Biochemist: What surface does this antibody Fv cover on its target, a 2Fe-2S ferredoxin-type domain-containing protein?

The target sequence: MPTITAQGRTIDCESGANLRQVLLKNGIDLYNGGSTVINCRGIGTCGTCSVEIEGDVSEMDWREKARLSLPPHNPEKSRRLACQVRVLGDIRVTKHGGFWGQEDTVQWKPET

The starting Fv: VH: QVQLVQSGAEVKKPGASVKVSCKASGYTFDDYNINWVRQAPGQGLEWMGWIEPFNGKTDYAQKVQGRVTMTADTSTSTAYMDLRSLRSDDTAVYYCARENNSPDESGLDVWGQGTTVTVSS VL: DIVMTQTPLSLSVTPGQPASISCKSSQSPKYDFLVRLLYWYLQKPGQPPQLLIYELSKRFSGVPDRFSGSGSGTDFTLKISRVEAEDVGIYYCMQQWDTPDTFGQGTKVEIK

Structure prediction before any mutation:
């Protein structure tokens, strides 16, 4: 079973599991500030579930590529939208600061 | 097999409330959102709102805001829609539908059989 | 709210002939890629709706290849290349790019 390391937690999931769902069901603070309350519920349009991922995950699809290419996101940064990610192997997740997770600042790391 | 089974038909008077249940089977209930859609006799489909079962978060159509409460019980894999202060124009078939938001496939991919609610004096 | 306007509202087709249903949104989505959050549902007589086309043009599992969806901007089309008796029912478009989700008013397809 793939293992997710996020915000000081180690979480097992099924291969192919949706990352947003796994993180939220396990109490991980995936959203920053007001986006905790106001988001697209995993449709992939708002860009607020962005994280940085190390490890084996699904390739980006059209929604994710398009949204991450638009402000406030910078397409040159290696971000993923958790709602559009399937977990394929062991991964480590970092959340960045800002309403969308768009900043270089770190909100939390895999270990903390 | 993936299935949504709804509670039976209801006849109500104006001013009453109705609570429709939607029991899920064949999938992990709290991995998918549930939408409610109604259809008045001879009319089209009208979206009413959605619920995220794992956290209880909802969003409602403005037309029913203040009169509707959507809930989910993850221990019984059942969603509920409670509509209060019923009027004759609330007469409709009420559907629950599973919302798939995955990157591979999306949309309201599984629908309940519908629950007829009749509001008459 | 985005209004989805379908034309025609009723369509009578000789078996084996093509059918085309138009769906027009009252406004464009904020970003062009969001038009892919357009869906088609079919409600056969006496049945609940069923998903037919997702993400503008993708056929749902089990849907025959005689169904195709397309569109851009505010203009969307569902085509049936050869109408069969089992295709009778009411077709609805739905947009999911802007809250609230909204359906078109429906197009009834009948066999002549």

Structural biologist: It covers helices and loops rich in positive charge, including Arg20, Lys25, Arg41, Arg63 and Arg86, with nonpolar surface at Ile43, Trp62 and Leu70. Every structure and effect we discuss is a prediction, with no binding measurements behind it. I call antibody residues heavy or light, and the rest are the target's. Numbering is sequential along each chain.

Biochemist: What happens with heavy S106Q and light Q96D together?

Structural biologist: Heavy Ser106 hydrogen-bonds to Arg63, and light Gln96 rests against Ile43. The pair is predicted to be neutral, so the starting sequence remains the working design. Light Asp96 forms a salt bridge with Arg41 in place of the Ile43 contact, while heavy Gln106 loses the hydrogen bond and only grazes Ile43 and Gln84. The gains and losses may cancel.

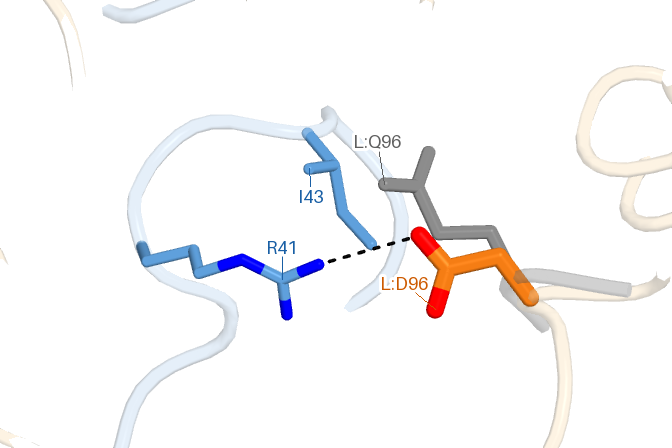
Light Q96D near Arg41 and Ile43, with the old side chain gray, the new one orange and target residues blue. Dashes in these pictures mark polar contacts in a single prediction; the text follows the consensus of the predictions, so the two can differ.

Biochemist: And light R36G?

Structural biologist: Light Arg36, in CDR-L1, lies against Trp62. With glycine, predicted affinity is higher, and this candidate becomes the working design. Glycine makes no steady contact, and heavy Ser106 loses its bond to Arg63, so the contacts don't explain the gain. Removing a positive charge near an arginine-rich helix may help.

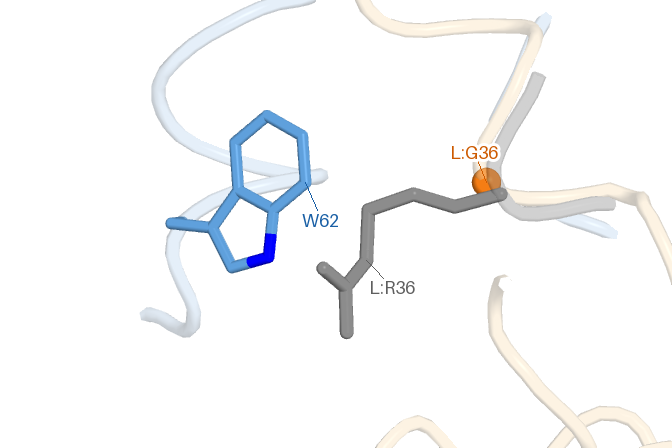
Light R36G beside the target's Trp62.

Biochemist: What about adding heavy T58S and light K30P?

Structural biologist: Neither original residue touches the target consistently. Predicted binding is about the same, and neither substitution is kept. The new residues also make no lasting contact. Arg41 loses its packing with heavy Glu52 and its salt bridge with light Asp101, apparently at little net cost.

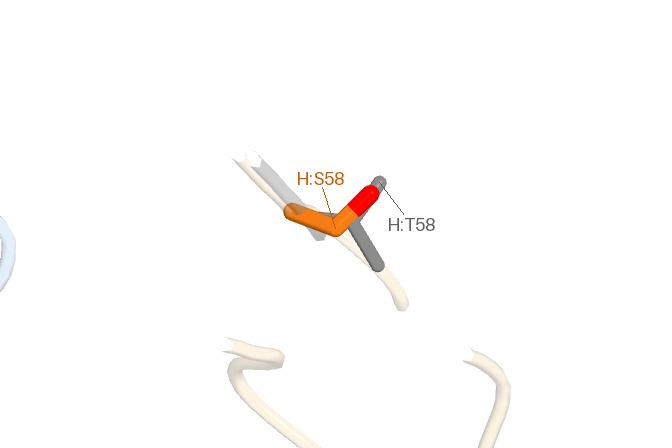
Heavy T58S, with no target residue near enough to draw.

Biochemist: Suppose heavy D31T is combined with light G36R.

Structural biologist: Heavy Asp31 forms a salt bridge with Lys25, while light Gly36 has no steady partner. Predicted binding is far weaker, so the candidate is dropped. Heavy Thr31 merely brushes Gln21, and light Arg36 returns to Trp62. Undoing the earlier gain probably accounts for some of the fall, and losing the charge pair may add to it.

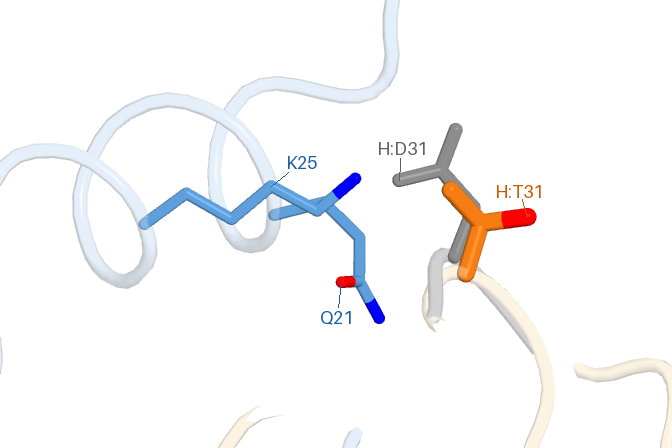
Heavy D31T with the target's Gln21 and Lys25.

Biochemist: How does heavy W50Y fare?

Structural biologist: Heavy Trp50, in CDR-H2, packs against Arg41. Predicted affinity is essentially unchanged, so tryptophan stays. Tyrosine meets the same arginine, and the heavy Asn101 backbone gains a hydrogen bond to Gln84. Either aromatic ring seems able to support Arg41.

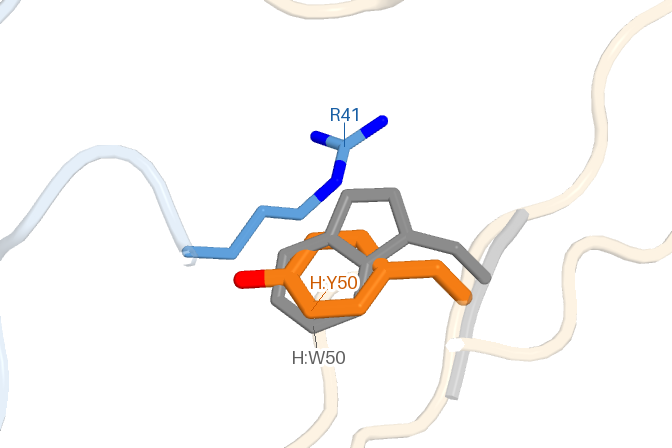
Heavy W50Y beside the target's Arg41.

Biochemist: What does heavy K57A do in that same loop?

Structural biologist: In the working design, heavy Lys57 lies against Val37 and hydrogen-bonds to its backbone. The substitution is predicted to destabilize the complex and is left out. Alanine hardly reaches Arg41, which loses its contacts with heavy Glu52 and light Asp101. Those same losses occur in the neutral candidate with heavy T58S, so the missing hold on Val37 is the likelier cause.

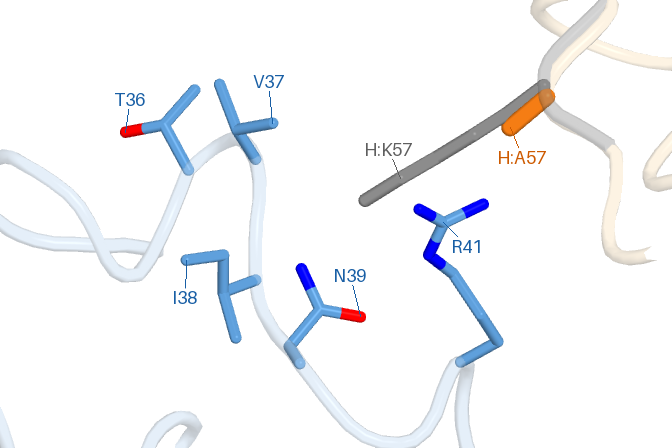
Heavy K57A with target residues including Val37, Asn39 and Arg41.

Biochemist: And light K30P by itself?

Structural biologist: Light Lys30 has no stable target contact. The change is predicted to be neutral and isn't carried forward. Proline finds no partner either, although the heavy Asn101 backbone again bonds to Gln84. Removing a positive charge from CDR-L1 is apparently not enough in itself.

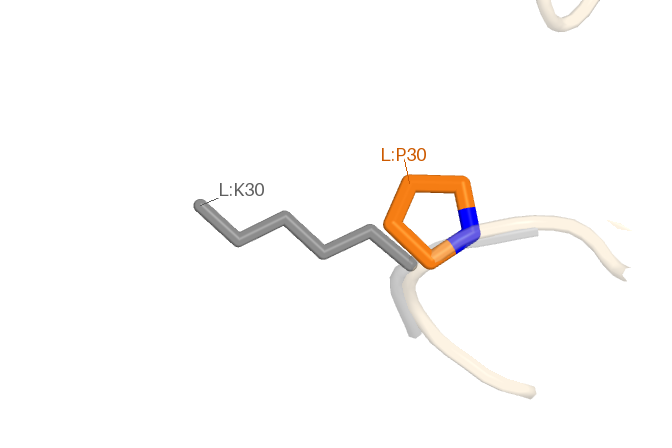
Light K30P, with no target residue close enough to show.

Biochemist: What comes of heavy E99G with light F33Y?

Structural biologist: Heavy Glu99 pairs with Arg41, and light Phe33 nestles among Trp62, Arg63, Ala66, Arg67 and Leu70. This candidate is less likely to bind, by the model, and is set aside. Light Tyr33 keeps that packing and adds a hydrogen bond to the Thr45 backbone. Heavy Gly99 offers no steady contact, however, and light Asp101 also lets go of Arg41. I suspect the lost salt bridges, though neither substitution is seen alone.

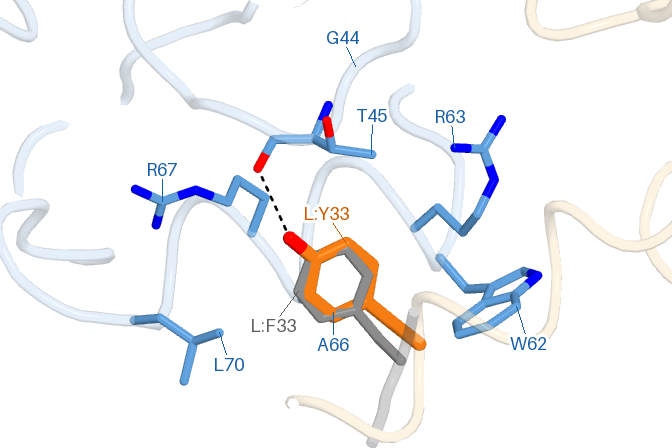
Light F33Y among target residues including Thr45, Trp62, Arg63, Ala66, Arg67 and Leu70.

Biochemist: How about heavy D31E?

Structural biologist: Heavy Asp31 is the CDR-H1 partner of Lys25 we met earlier. Predicted affinity is lower with glutamate, so aspartate stays. The salt bridge survives, leaving no explanation in the contacts. Perhaps the longer, more flexible side chain costs more to hold in place.

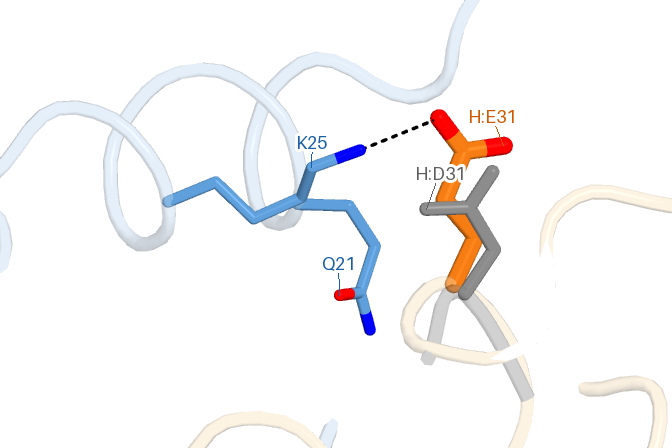
Heavy D31E near the target's Gln21 and Lys25.

Biochemist: And heavy P103L, in CDR-H3?

Structural biologist: Heavy Pro103 sits against Asp61 in the working design. Leucine is predicted to be deleterious and isn't adopted. It contacts Gln84 and Val85 instead, while heavy Glu52 stops packing against Arg41 and light Glu55 loses its hydrogen bond to Trp62. Proline restricts the backbone, so it may hold the loop in a shape that suits the wider interface.

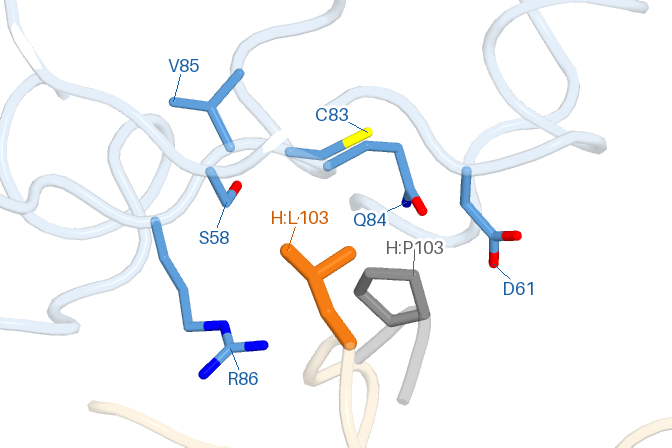
Heavy P103L with target residues including Asp61, Gln84 and Val85.

Biochemist: What is the effect of heavy N33W?

Structural biologist: Heavy Asn33 hydrogen-bonds to the Arg41 backbone. Predicted binding is weaker, and the working design stands. Tryptophan packs against Arg41 without that bond. Heavy Glu52 loses its packing there, and heavy Asn101 loses both its bond to the Arg41 backbone and its contact with Gly42. The large ring probably crowds a closely fitted polar site.

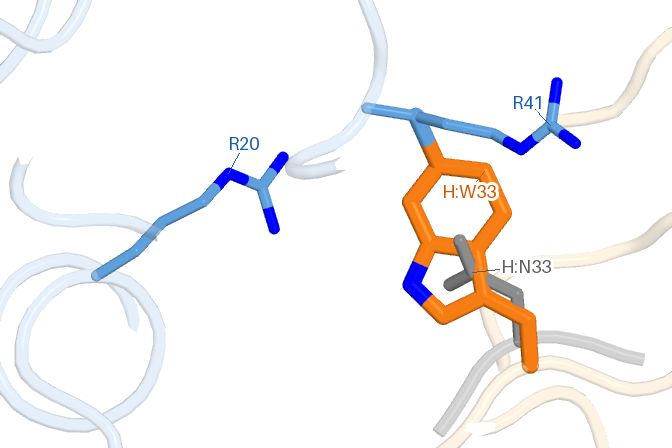
Heavy N33W near the target's Arg20 and Arg41.

Biochemist: What about heavy S102Y with light Q96H?

Structural biologist: Heavy Ser102 has no regular partner, and light Gln96 touches Ile43. Together the substitutions are predicted to stabilize the complex, and both enter the working design. Heavy Tyr102 reaches Asn18, and its backbone hydrogen-bonds to Arg63, while light His96 stays against Ile43. Heavy Asn101 trades its bond to Arg41 for bonds from its own backbone to Arg63 and Gln84, and light Leu37 shifts from Ile43 to Trp62. A better seated CDR-H3 could explain the gain, but I can't assign it to either substitution.

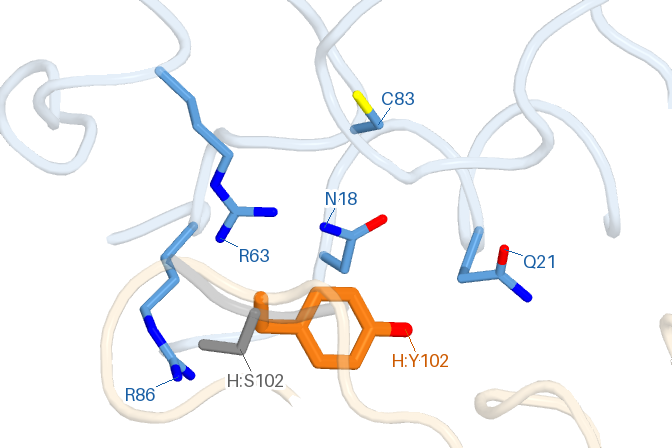
Heavy S102Y with target residues including Asn18 and Arg63.

Biochemist: And heavy W50Y together with heavy D59E?

Structural biologist: Heavy Trp50 now touches Arg41 and Ile43, while heavy Asp59 makes no steady contact. The pair is predicted to be beneficial and is carried forward. Heavy Tyr50 keeps the Arg41 packing, and heavy Glu59 adds a salt bridge to it. Light Thr99 also hydrogen-bonds to Arg41, and heavy Lys57 to Asn39. Glutamate's extra reach is a plausible reason, since heavy W50Y alone is neutral in the earlier background, but the smaller ring may help make room.

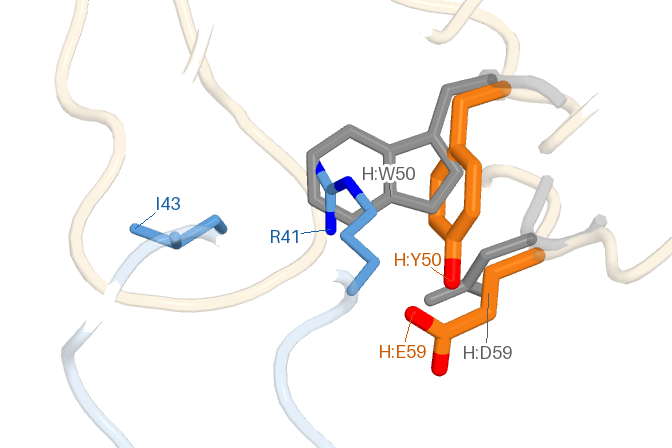
Heavy W50Y and D59E with the target's Arg41 and Ile43.

Biochemist: What happens with heavy Y50W and light H96Q?

Structural biologist: Heavy Tyr50 lies against Arg41, and light His96 against Ile43. Predicted affinity is far lower with the two reversions, so neither is kept. Heavy Trp50 still meets Arg41, but light Gln96 only skims Arg41 and Ile43. Heavy Lys57 loses its bonds to Asn39, and heavy Asn101 switches from Arg63 back to Arg41, although heavy Tyr102 gains contacts. Heavy Tyr50, light His96 or both may support the rearranged interface.

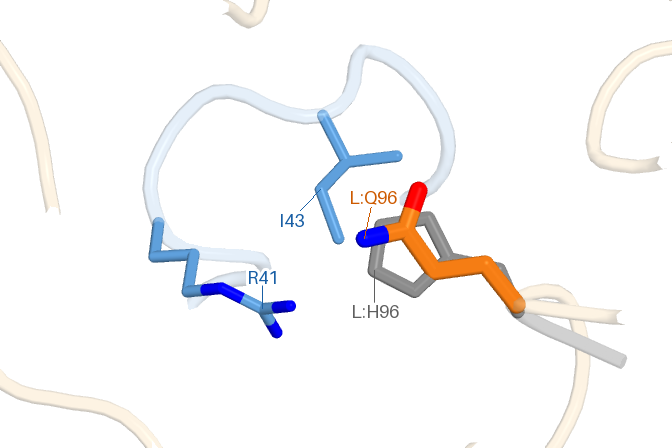
Light H96Q near the target's Arg41 and Ile43.

Biochemist: Which design comes out best overall?

Structural biologist: The one carrying heavy W50Y, D59E and S102Y with light R36G and Q96H. Its predicted binding is far stronger than the starting design's, and its interface is modelled with confidence.

Its sequence: VH: QVQLVQSGAEVKKPGASVKVSCKASGYTFDDYNINWVRQAPGQGLEWMGYIEPFNGKTEYAQKVQGRVTMTADTSTSTAYMDLRSLRSDDTAVYYCARENNYPDESGLDVWGQGTTVTVSS VL: DIVMTQTPLSLSVTPGQPASISCKSSQSPKYDFLVGLLYWYLQKPGQPPQLLIYELSKRFSGVPDRFSGSGSGTDFTLKISRVEAEDVGIYYCMQHWDTPDTFGQGTKVEIK

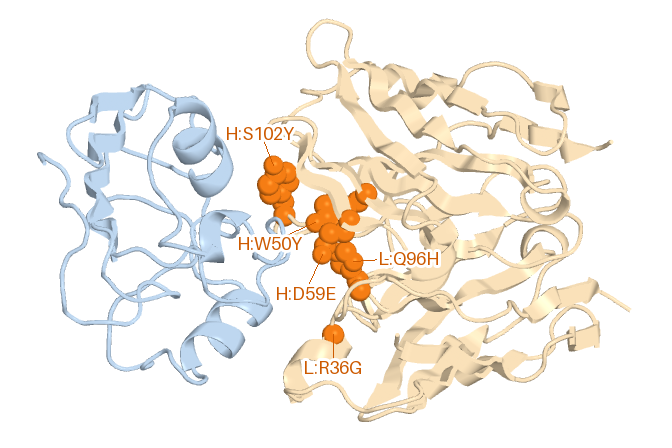
The whole final complex, with the target pale blue, the binder pale orange and side chains that differ from the start as orange spheres.

Biochemist: So what does this target want from a binder?

Structural biologist: The predictions favor acidic side chains of suitable length facing its positive charges. Heavy Glu59, heavy Glu99 and light Asp101 surround Arg41, with heavy Tyr50 as an aromatic support. Heavy Asp30 and Asp31 meet Lys25, heavy Glu52 meets Arg20, heavy Asp104 meets Arg86, and light Glu55 meets Arg63.

Rings cover the nonpolar patches, with light Phe33 against Trp62 and Leu70, and light His96 against Ile43. The favored loops keep a long hydrogen-bond donor at heavy 57, a small polar residue at heavy 33, and tyrosine and proline at heavy 102 and 103.

The predictions argue against arginine at light 36, tryptophan at heavy 33, alanine at heavy 57, leucine at heavy 103 and even glutamate at heavy 31. They also favor keeping heavy Tyr50 and light His96 together with heavy Glu59 and Tyr102, since the value of each may depend on its neighbours.